# Nanobody mutations at the surface of ribosomal protein bS16

The target was bS16, a protein of the small ribosomal subunit, from a Bacteroidota bacterium.

Target sequence: MPAIIRLSRHGKKGQAFYHIVVADSRFARDARFIEKIGTYNPRTNPVTVNIKFDRCVDWVSKGAKPSDTMRSILSAQGVMFRSHLQKGVAKGVLTQEQADEKFNKWIADKEVQVNSNKSSTEASRKEAYKKRMAVELTSREARNARRQAKAAAAVPSEETVQVAPQADTSADTSADTPAAEPQA

Starting nanobody: QVQLVESGGGLVQAGGSLRLSCAASGRTFRTYSAAWFRQAPGKEREFVAAVAMFGNTEYADSVKGRFTISRDNAKNTVFLQMNSLKPEDTAVYYCAASEAYNYYTDEYEYDYWGQGTQVTVSS

Structure prediction before any mutation:
Amino acid sequence: MPAIIRLSRHGKKGQAFYHIVVADSRFARDARFIEKIGTYNPRTNPVTVNIKFDRCVDWVSKGAKPSDTMRSILSAQGVMFRSHLQKGVAKGVLTQEQADEKFNKWIADKEVQVNSNKSSTEASRKEAYKKRMAVELTSREARNARRQAKAAAAVPSEETVQVAPQADTSADTSADTPAAEPQA
Amino acid sequence: QVQLVESGGGLVQAGGSLRLSCAASGRTFRTYSAAWFRQAPGKEREFVAAVAMFGNTEYADSVKGRFTISRDNAKNTVFLQMNSLKPEDTAVYYCAASEAYNYYTDEYEYDYWGQGTQVTVSS
């Protein structure tokens, strides 16, 4: 097995990002690689995988050995299934048309699942954003009310407490605040 | 390795519709991601819409609800249905493709480009 498929780390410290590379197994430790065939970003939700699909299938079919992590990823993306189908064609168990039909069905099923997951993730992001904006508005209104009350009680001294970090979140935010005034 | 040819552009009245096509030759689109970009005179090229191998799509905010991207893998063709066209949609529209199966919104991630088709929306 002269070729392997593995992740190659490229992010900044604490900001992991990976290239997916094909390398010679004899030089796996040298950072040398034969071809970059994709990227893997574990920091997104959901995790982002972007691969050159036909290149991956070609390498796997030629006997490249994926690492355990890469095998899981390639299996989930259909690379292993497509390679399996092409082996059936080579053995004469399937025609190319039958293999393509089976793969197209797999893609169609995956398409439905991917669209469902994207819609759910988008809805969750929108809801979280609305919550943060509502909290920020409430905090701004409280600061403005304090500023106006202070101005009404004293000589017109402007902006004595307009500064955001004091933007003090005030101690008595809503009683059911989950620790979670994260915006601040 | 992949050649892209756009068609379907032309002159249309505001509020009208056009359907752009992008035909691939030499290789199939089935496993590629594809996108439409546009460039108005004097402006930078901007993202319009994209579709990935698994059918998931993305749109620029300015076209959401009016434009629909789709693909027909049997014909190796990607379409952009443009409805409710506005004069500000006037631009040269470009088809782009990447061997990566998922889409990008950044034009520099696409390696294959068509020559563009002019869309003009008169008011």
């Amino acid at each position: 097995m002269p070729a392997i498929i593995r992740l190659s780390r490229h992010g900044k410290k604490g900001q992991a990002f990976y290239h997916i590379v094909v390398a010679d197994s004899r030089f796996a430790r040298d950072a040398r690689f034969i071809e970059k065939i994709g990227t893997y970003n574990p920091r997104t939700n959901p995790v982002t995988v972007n691969i050159k699909f036909d290149r991956c299938v070609d390498w796997v079919s030629k006997g490249a050995k994926p690492s355990d992590t890469m095998r899981s990823i390639l299996s989930a993306q259909g690379v292993m299934f497509r390679s399996h189908l092409q082996k059936g064609v080579a053995k004469g168990v399937l025609t190319q048309e039958q293999a393509d039909e089976k793969f197209n069905k797999w893609i169609a099923d995956k398409e439905v699942q991917v669209n469902s997951n994207k819609s759910s993730t988008e809805a969750s992001r929108k809801e979280a954003y609305k919550k943060r904006m509502a909290v920020e508005l409430t905090s701004r209104e409280a600061r403005n009310a304090r500023r106006q009350a202070k101005a009404a009680a004293a000589v017109p001294s402007e902006e004595t407490v307009q500064v955001a970090p004091q933007a003090d979140t005030s101690a008595d935010t809503s009683a059911d605040t989950p620790a979670a005034e994260p915006q601040a | 390795q992949v050649q892209l040819v756009e068609s379907g552009g032309g002159l249309v009245q505001a509020g009208g519709s056009l359907r752009l096509s992008c035909a691939a030759s030499g290789r199939t689109f089935r496993t590629y991601s594809a996108a439409w970009f546009r460039q108005a005179p004097g402006k930078e090229r901007e993202f319009v819409a994209a579709v990935a191998m698994f059918g998931n799509t993305e749109y620029a905010d300015s076209v959401k609800g009016r434009f629909t991207i789709s693909r027909d893998n049997a014909k190796n063709t990607v379409f952009l249905q443009m409805n409710s066209l506005k004069p500000e949609d006037t631009a040269v529209y470009y088809c782009a493709a990447s061997e990566a199966y998922n889409y990008y919104t950044d034009e520099y991630e696409y390696d294959y480009w068509g020559q563009g088709t002019q869309v003009t929306v008169s008011s």

The site combined a target strand (Val49 to Ile51), the adjoining Lys52, Phe53 and Asp54, and a helical face around Trp106, Ile107 and Lys110. Residues are numbered sequentially along each chain, without an antibody numbering scheme. All structures and binding effects here were computed, and experiments might show something different.

Each trial mutated the reference, meaning the best design so far, which at first was the starting nanobody.

## Trial 1: F54W/E99Q

The binder's Phe54, in CDR2, lay against target Trp106, Ile107 and Lys110, while its Glu99, in CDR3, formed a salt bridge with Lys52. Predicted binding was far weaker with the pair mutated. No reliable pose emerged. The larger ring may have fitted poorly, or the lost charge may have mattered.

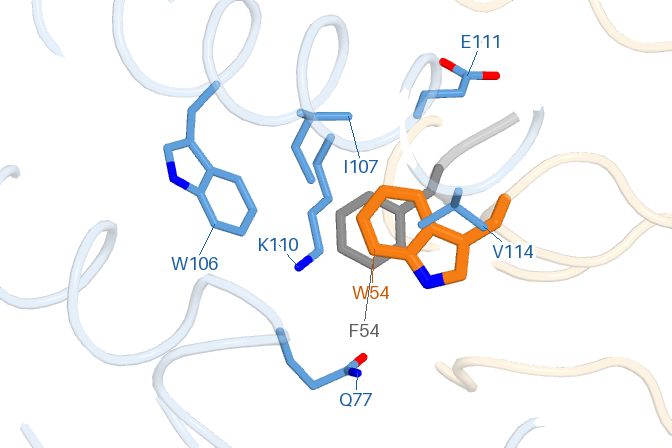
F54W near target Trp106, Ile107 and Lys110, with the old side chain gray, the new one orange and target residues blue. These views use one predicted model apiece and draw its polar contacts as dashes; the text follows the consensus of the predictions, so the two can differ.

## Trial 2: T57V/E58Q

Neither Thr57 nor Glu58, in the binder's CDR2, had a steady contact with the target. The variant was far inferior by the score. It could not be placed with confidence, and the contacts do not explain why.

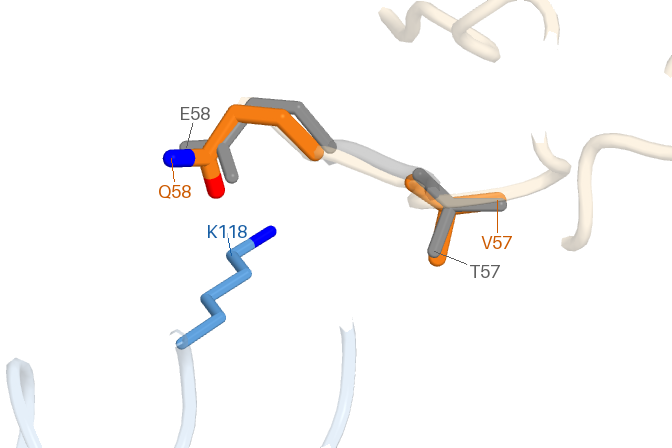
T57V and E58Q, shown with target Lys118.

## Trial 3: R30S/T31Y/F54L

In CDR1, binder Arg30 hydrogen-bonded to target Asn104, and Thr31 touched Phe53 and hydrogen-bonded to Asp54. Binder Phe54 covered the helical face. These mutations left predicted binding much weaker, with no dependable pose. Losing the aromatic ring was one possible cause among three simultaneous changes.

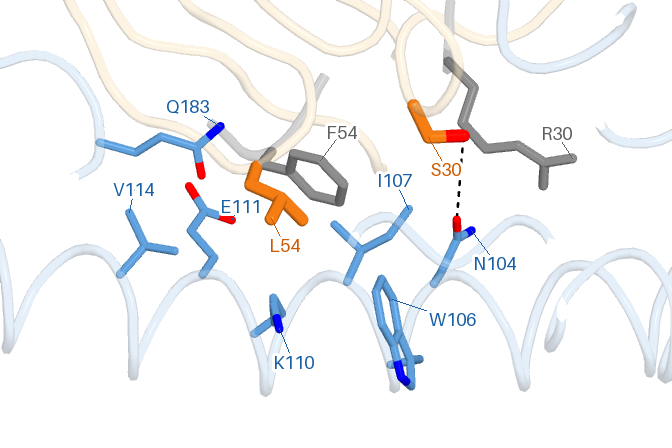
R30S and F54L, with target Asn104, Trp106, Ile107 and Lys110.

## Trial 4: R30S/A100W/N102E

Binder Arg30 bonded to target Asn104. In CDR3, Ala100 only grazed target Asn50, Ile51 and Lys52, and Asn102 held Asn50 through its backbone. The variant proved far superior by the score and became the reference.

The pose shifted, and binder Trp100 spread across target Lys36, Ile37, Gly38, Asn50, Ile51 and Lys52. Glu102 kept the backbone bond, Ser30 made only faint contact, and the salt bridge from binder Glu99 to Lys52 disappeared. Burying a broad ring where alanine had covered little was a plausible source of the gain, though no variant isolated it.

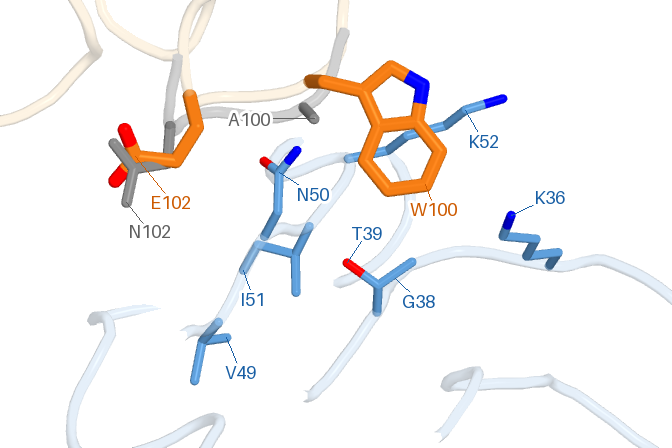
A100W and N102E beside target Lys36, Gly38, Asn50, Ile51 and Lys52.

## Trial 5: W100E/E102N

Binder Trp100 covered the two target strands, and Glu102 sat against Asn50. Predicted binding fell sharply, and no confident placement remained. Since the starting design had docked with Asn102, the likelier cause was replacing the large ring with a carboxylate that is costly to bury.

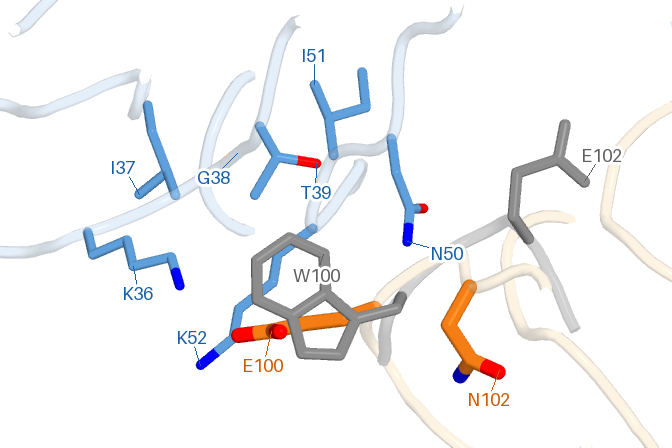
W100E and E102N laid onto the earlier design's pose, near target Ile37, Gly38, Asn50 and Lys52.

## Trial 6: S30Y/W100P/Y101K

Binder Ser30 brushed target Asn104 and Ile107, and Trp100 lay over the strands. Tyr101 paired its backbone with target Ile51, bonded to Val49, Asn50 and Gln77, and touched Phe53. By the score, this combination was far inferior, and its pose was unresolved. Proline and lysine probably disrupted both the packing and the backbone pairing of CDR3.

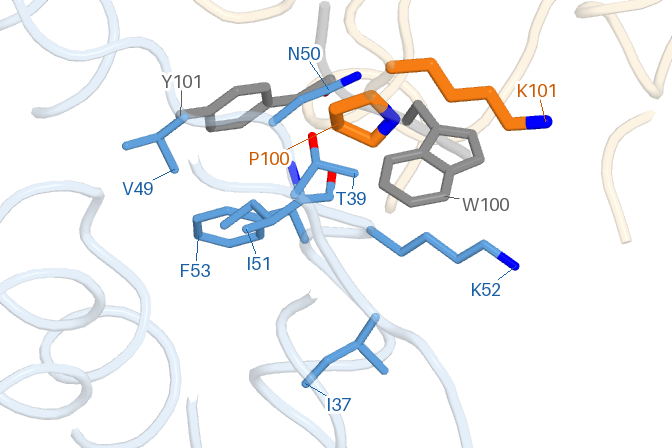
W100P and Y101K laid onto the earlier design's pose, with target Ile37 and Val49 to Phe53.

## Trial 7: Y32S/F54D

Binder Tyr32, in CDR1, scarcely reached target Asp54, while binder Phe54 rested on Trp106, Ile107 and Lys110. Predicted binding weakened.

Ser32 made no steady contact, and the new aspartate touched only target Lys110 and Val114. Binder Tyr101 lost its hold on Val49. Salt bridges appeared from binder Arg71 to Glu111 and from Glu99 to Lys52, but apparently could not make up for the lost nonpolar packing.

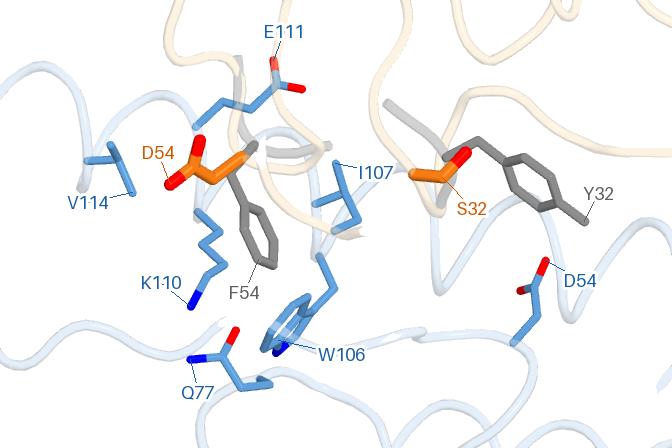
Y32S and F54D, with target Asp54, Trp106, Ile107, Lys110 and Val114.

## Trial 8: S30H/Y32K/Y101R

Binder Ser30 and Tyr32 were marginal contacts, whereas Tyr101 engaged the target's Val49 to Ile51 strand, Phe53 and Gln77. The result was far inferior by the score.

His30 gained packing on target Phe103 and Ile107, and Lys32 formed a salt bridge with Asp54. Arg101 kept several hydrogen bonds but no longer packed against Val49, Asn50 or Phe53, suggesting that a long cation suited this spot poorly. Binder Glu99 also came close to the like-charged target Asp54.

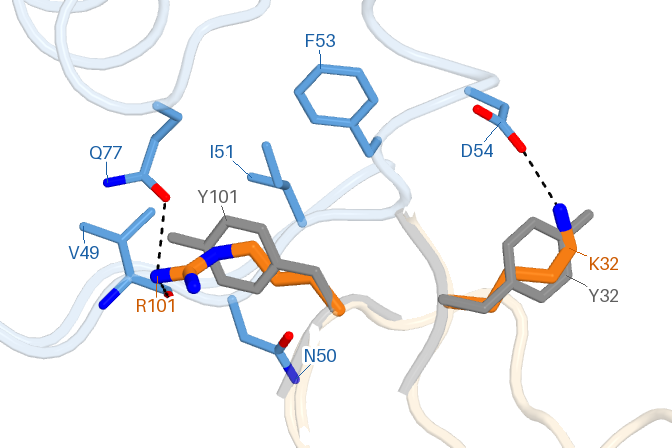
Y32K and Y101R, with target Val49, Ile51, Phe53, Asp54 and Gln77.

## Trial 9: S30H/E102N/Y104T

Binder Ser30 skimmed the helical face, while Glu102 and Tyr104, both in CDR3, hydrogen-bonded to target Asn50. The variant had weaker predicted binding.

His30 touched target Phe103, Asn102 kept the backbone bond, and binder Thr28 gained a bond to Asp54. Thr104 lost contact with the target. That loss or the removal of the charge at 102 might have contributed, but the contacts gave no clear answer.

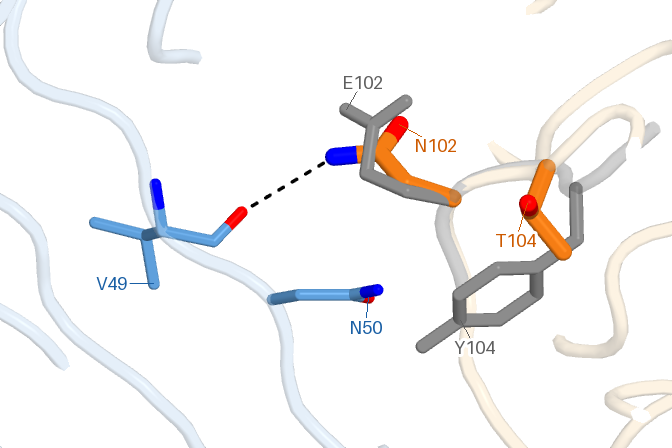
E102N and Y104T near target Val49 and Asn50.

## Trial 10: Y32S/F54T

Binder Tyr32 lay at the edge of target Asp54, and binder Phe54 sat on Trp106, Ile107 and Lys110. Predicted binding was much weaker, without a trustworthy pose. Threonine was probably too small to replace the ring, although Y32S, shared with trial 7, could also have been responsible.

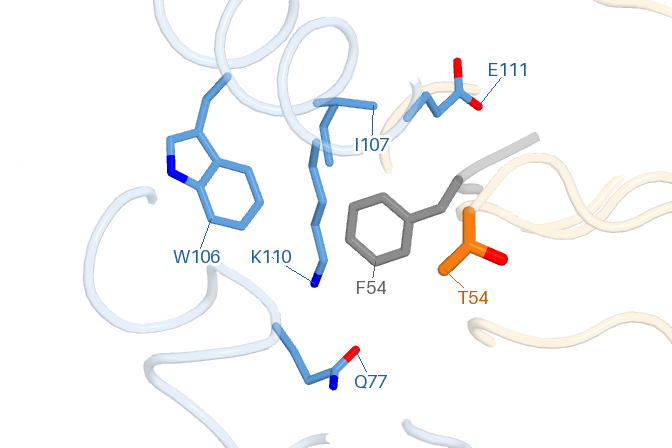
F54T facing target Trp106, Ile107 and Lys110.

## Trial 11: Y104D/Y108G

In CDR3, binder Tyr104 hydrogen-bonded to target Asn50, and Tyr108 had no steady contact. This pair was superior by the score and was carried forward.

Neither new residue touched the target consistently, so the contacts do not explain the gain. The Tyr104 bond was evidently dispensable here, making its loss a less convincing explanation for trial 9.

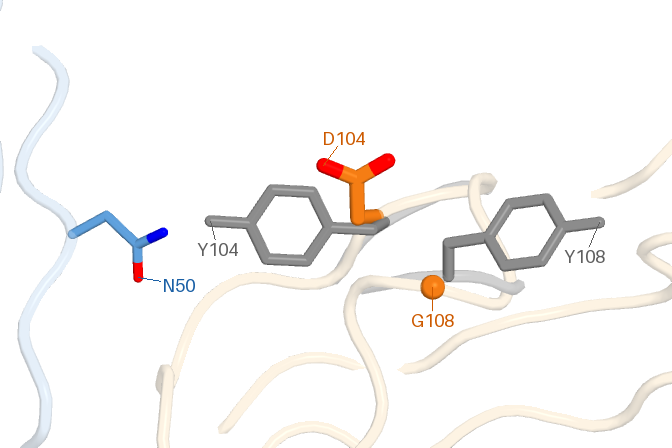
Y104D and Y108G, shown with target Asn50.

## Trial 12: Y32R/Y101T

Binder Tyr32 barely reached target Asp54, while Tyr101 spanned the strand, Phe53 and Gln77. Predicted binding grew stronger, and the variant became the reference.

Arg32 formed a salt bridge with target Asp54. Thr101 gave up Val49 and Gln77 but retained the backbone bonds and packing on Ile51 and Phe53, adding hydrogen bonds to Asn50 and the Ile51 backbone. Binder Thr28 replaced Thr31 as a bonding partner of Asp54, Arg27 reached Gln96, and Trp100 left Ile37. Charge pairing and threonine's compact fit may both have helped.

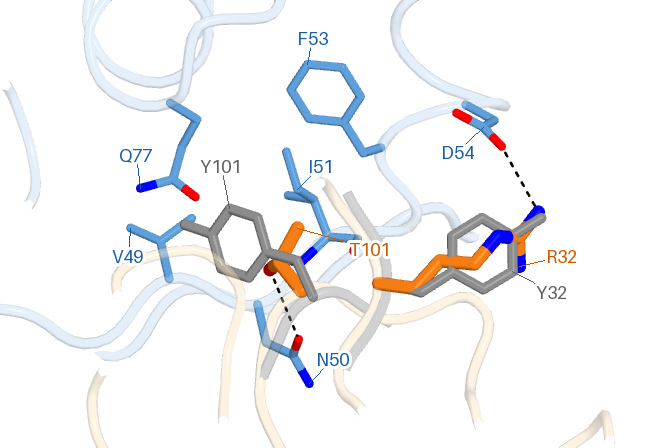
Y32R and Y101T, with target Asn50, Ile51, Phe53 and Asp54.

## Trial 13: R27Y/M53Y/E99W

Binder Arg27, in CDR1, touched target Gln96 near the like-charged Arg82. Met53, in CDR2, nestled against target Phe53, Phe103 and Ile107, and Glu99 grazed Ile51 to Phe53. The variant was inferior by the score.

Tyr27 made no steady contact and Trp99 remained marginal. Tyr53 bonded to the target's Gln77 backbone but lost Phe103, while binder Thr28 left Asp54 and framework Asn73 left Asn104. Flexible methionine may have fitted the nonpolar cluster better than a rigid ring.

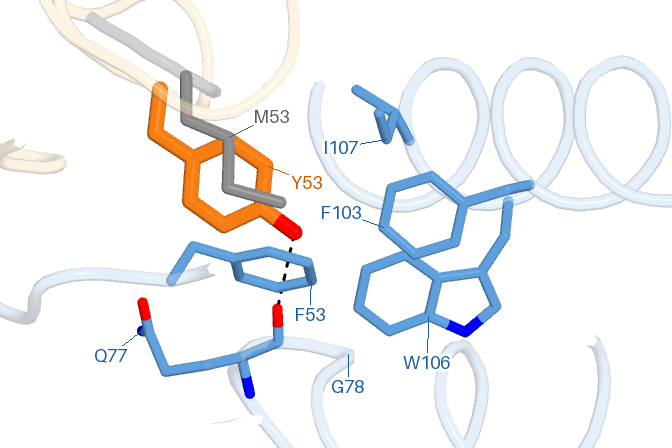
M53Y among target Phe53, Gln77, Phe103 and Ile107.

## Trial 14: T31Y/F54N

Binder Thr31 packed against target Phe53 and Phe103, and binder Phe54 now lay on Gln77, Trp106 and Lys110. With these mutations, predicted binding declined.

Tyr31 kept both contacts and bonded to target Asp54, which binder Thr28 released. Asn54 merely brushed target Glu111, and Thr101 lost one bond to Asn50. Uncovering the helical face was the likely cost, consistent with the other replacements of Phe54.

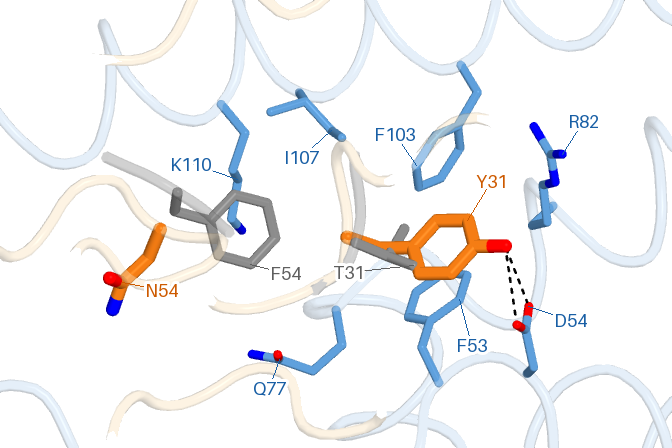
T31Y and F54N, with target Phe53, Asp54, Gln77, Phe103 and Lys110.

## Trial 15: R27Y/T101G

Binder Arg27 touched target Gln96, and Thr101 bonded to Asn50 and Ile51 while packing on Ile51 and Phe53. The score marked the variant as far inferior.

Tyr27 again found no partner. Gly101 preserved the backbone bonds but lost all side-chain contacts, and binder Thr28 and Met53 left target Asp54 and Phe103, respectively. Backbone pairing alone seemed insufficient, and glycine may also have loosened the loop.

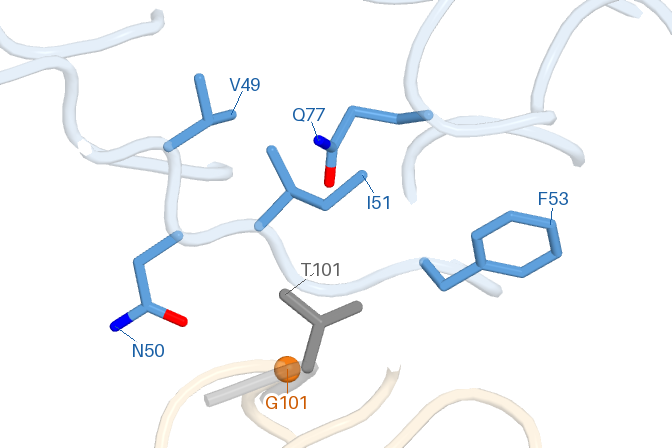
T101G beside target Asn50, Ile51 and Phe53.

## Trial 16: S30I/T101N/E102V

Binder Ser30 lightly touched target Phe103, Asn104 and Ile107, while Thr101 and Glu102 gripped the strand at Asn50 and Ile51. Predicted binding dropped steeply.

Ile30 packed on target Phe103, which binder Thr31 left. Asn101 bonded to Val49, Ile51 and Gln77 but lost Phe53, and neither it nor Val102 hydrogen-bonded to Asn50. The new polar contacts apparently could not replace that grip and threonine's packing.

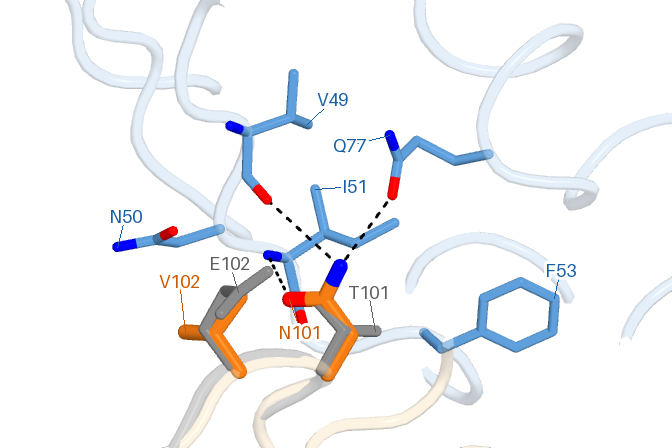
T101N and E102V, with target Val49, Asn50, Ile51, Phe53 and Gln77.

## Trial 17: R27P/T31Y/N56F

Binder Arg27 lay against target Gln96, Thr31 against Phe53 and Phe103, and Asn56, in CDR2, just reached Lys118. Predicted binding was essentially unchanged, and the reference was kept.

In a shifted pose, Phe56 packed on target Val114, Thr121 and Arg125, and binder Glu102 formed a salt bridge with Arg125. Tyr31 again bonded to Asp54 in place of Thr28, while Pro27 grazed Asp100. Binder Lys64 approached the like-charged Lys126. Gains and losses may have cancelled, and Tyr31 appeared tolerable in this setting.

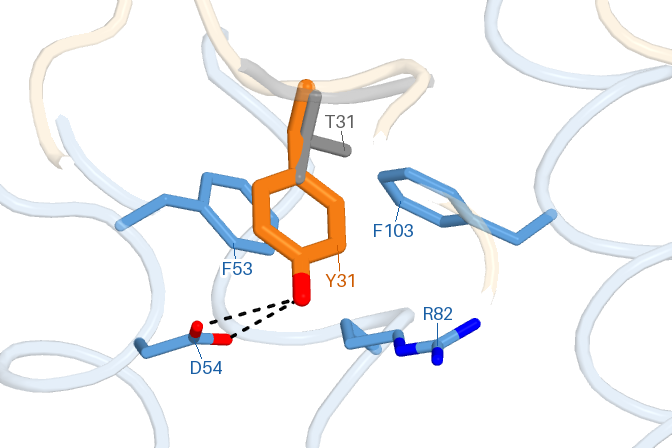
T31Y with target Phe53, Asp54, Arg82 and Phe103, the old binder laid onto the new pose.

## Trial 18: T31V/M53V/T101K

Binder Thr31, Met53 and Thr101 all touched target Phe53, with the first two also on Phe103 and the last bonded to the strand. This variant was far inferior by the score.

The pose moved: Val31 lost contact, Val53 only grazed target Ile107, and Lys101 scarcely reached Asn50. A new salt bridge from binder Arg27 to Asp54 did not compensate. Losing the strand pairing and the packing around Phe53 together probably undid the fit.

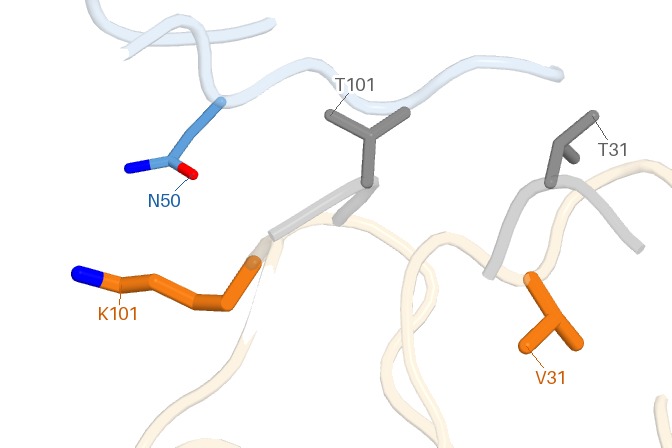
T31V and T101K with target Asn50, the old binder laid onto the new pose.

## What the predictions favored

The best design overall came from trial 12 and carried R30S/Y32R/A100W/Y101T/N102E/Y104D/Y108G. It was far superior to the start by the score, with a confidently predicted interface.

Final nanobody: QVQLVESGGGLVQAGGSLRLSCAASGRTFSTRSAAWFRQAPGKEREFVAAVAMFGNTEYADSVKGRFTISRDNAKNTVFLQMNSLKPEDTAVYYCAASEWTEYDTDEGEYDYWGQGTQVTVSS

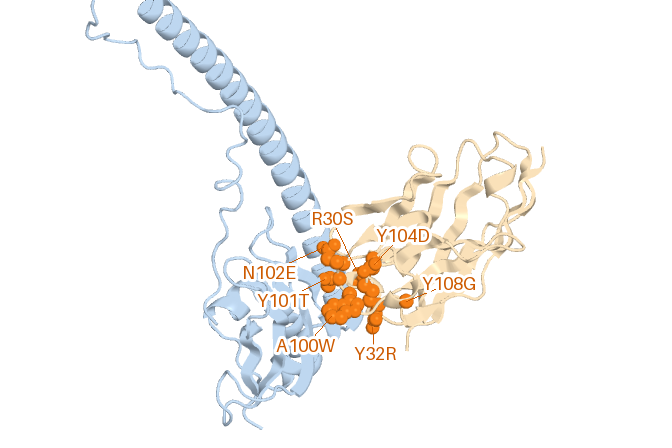
The final complex, with the target pale blue, the binder pale orange and side chains that differ from the start as orange spheres.

The predictions favored a CDR3 paired with the target strand at Asn50 and Ile51. That meant a broad aromatic at binder position 100, a compact threonine at 101 that both bonded and packed on target Phe53, and a residue at 102, preferably glutamate, that kept its backbone bond to Asn50.

The target's Phe53, Phe103 and Ile107 were best covered by binder Met53, helped by Thr31, and its Trp106 and Lys110 by binder Phe54. Target Asp54 was well matched by binder Arg32 and Thr28, although a salt bridge there did not rescue otherwise poor variants.

Because mutations came in groups, these preferences remain inferences. The predictions argued against replacing binder Phe54, putting glutamate or proline at 100, and putting lysine, arginine, glycine or asparagine at 101. Extra salt bridges were no reason to give up nonpolar packing or the strand pairing.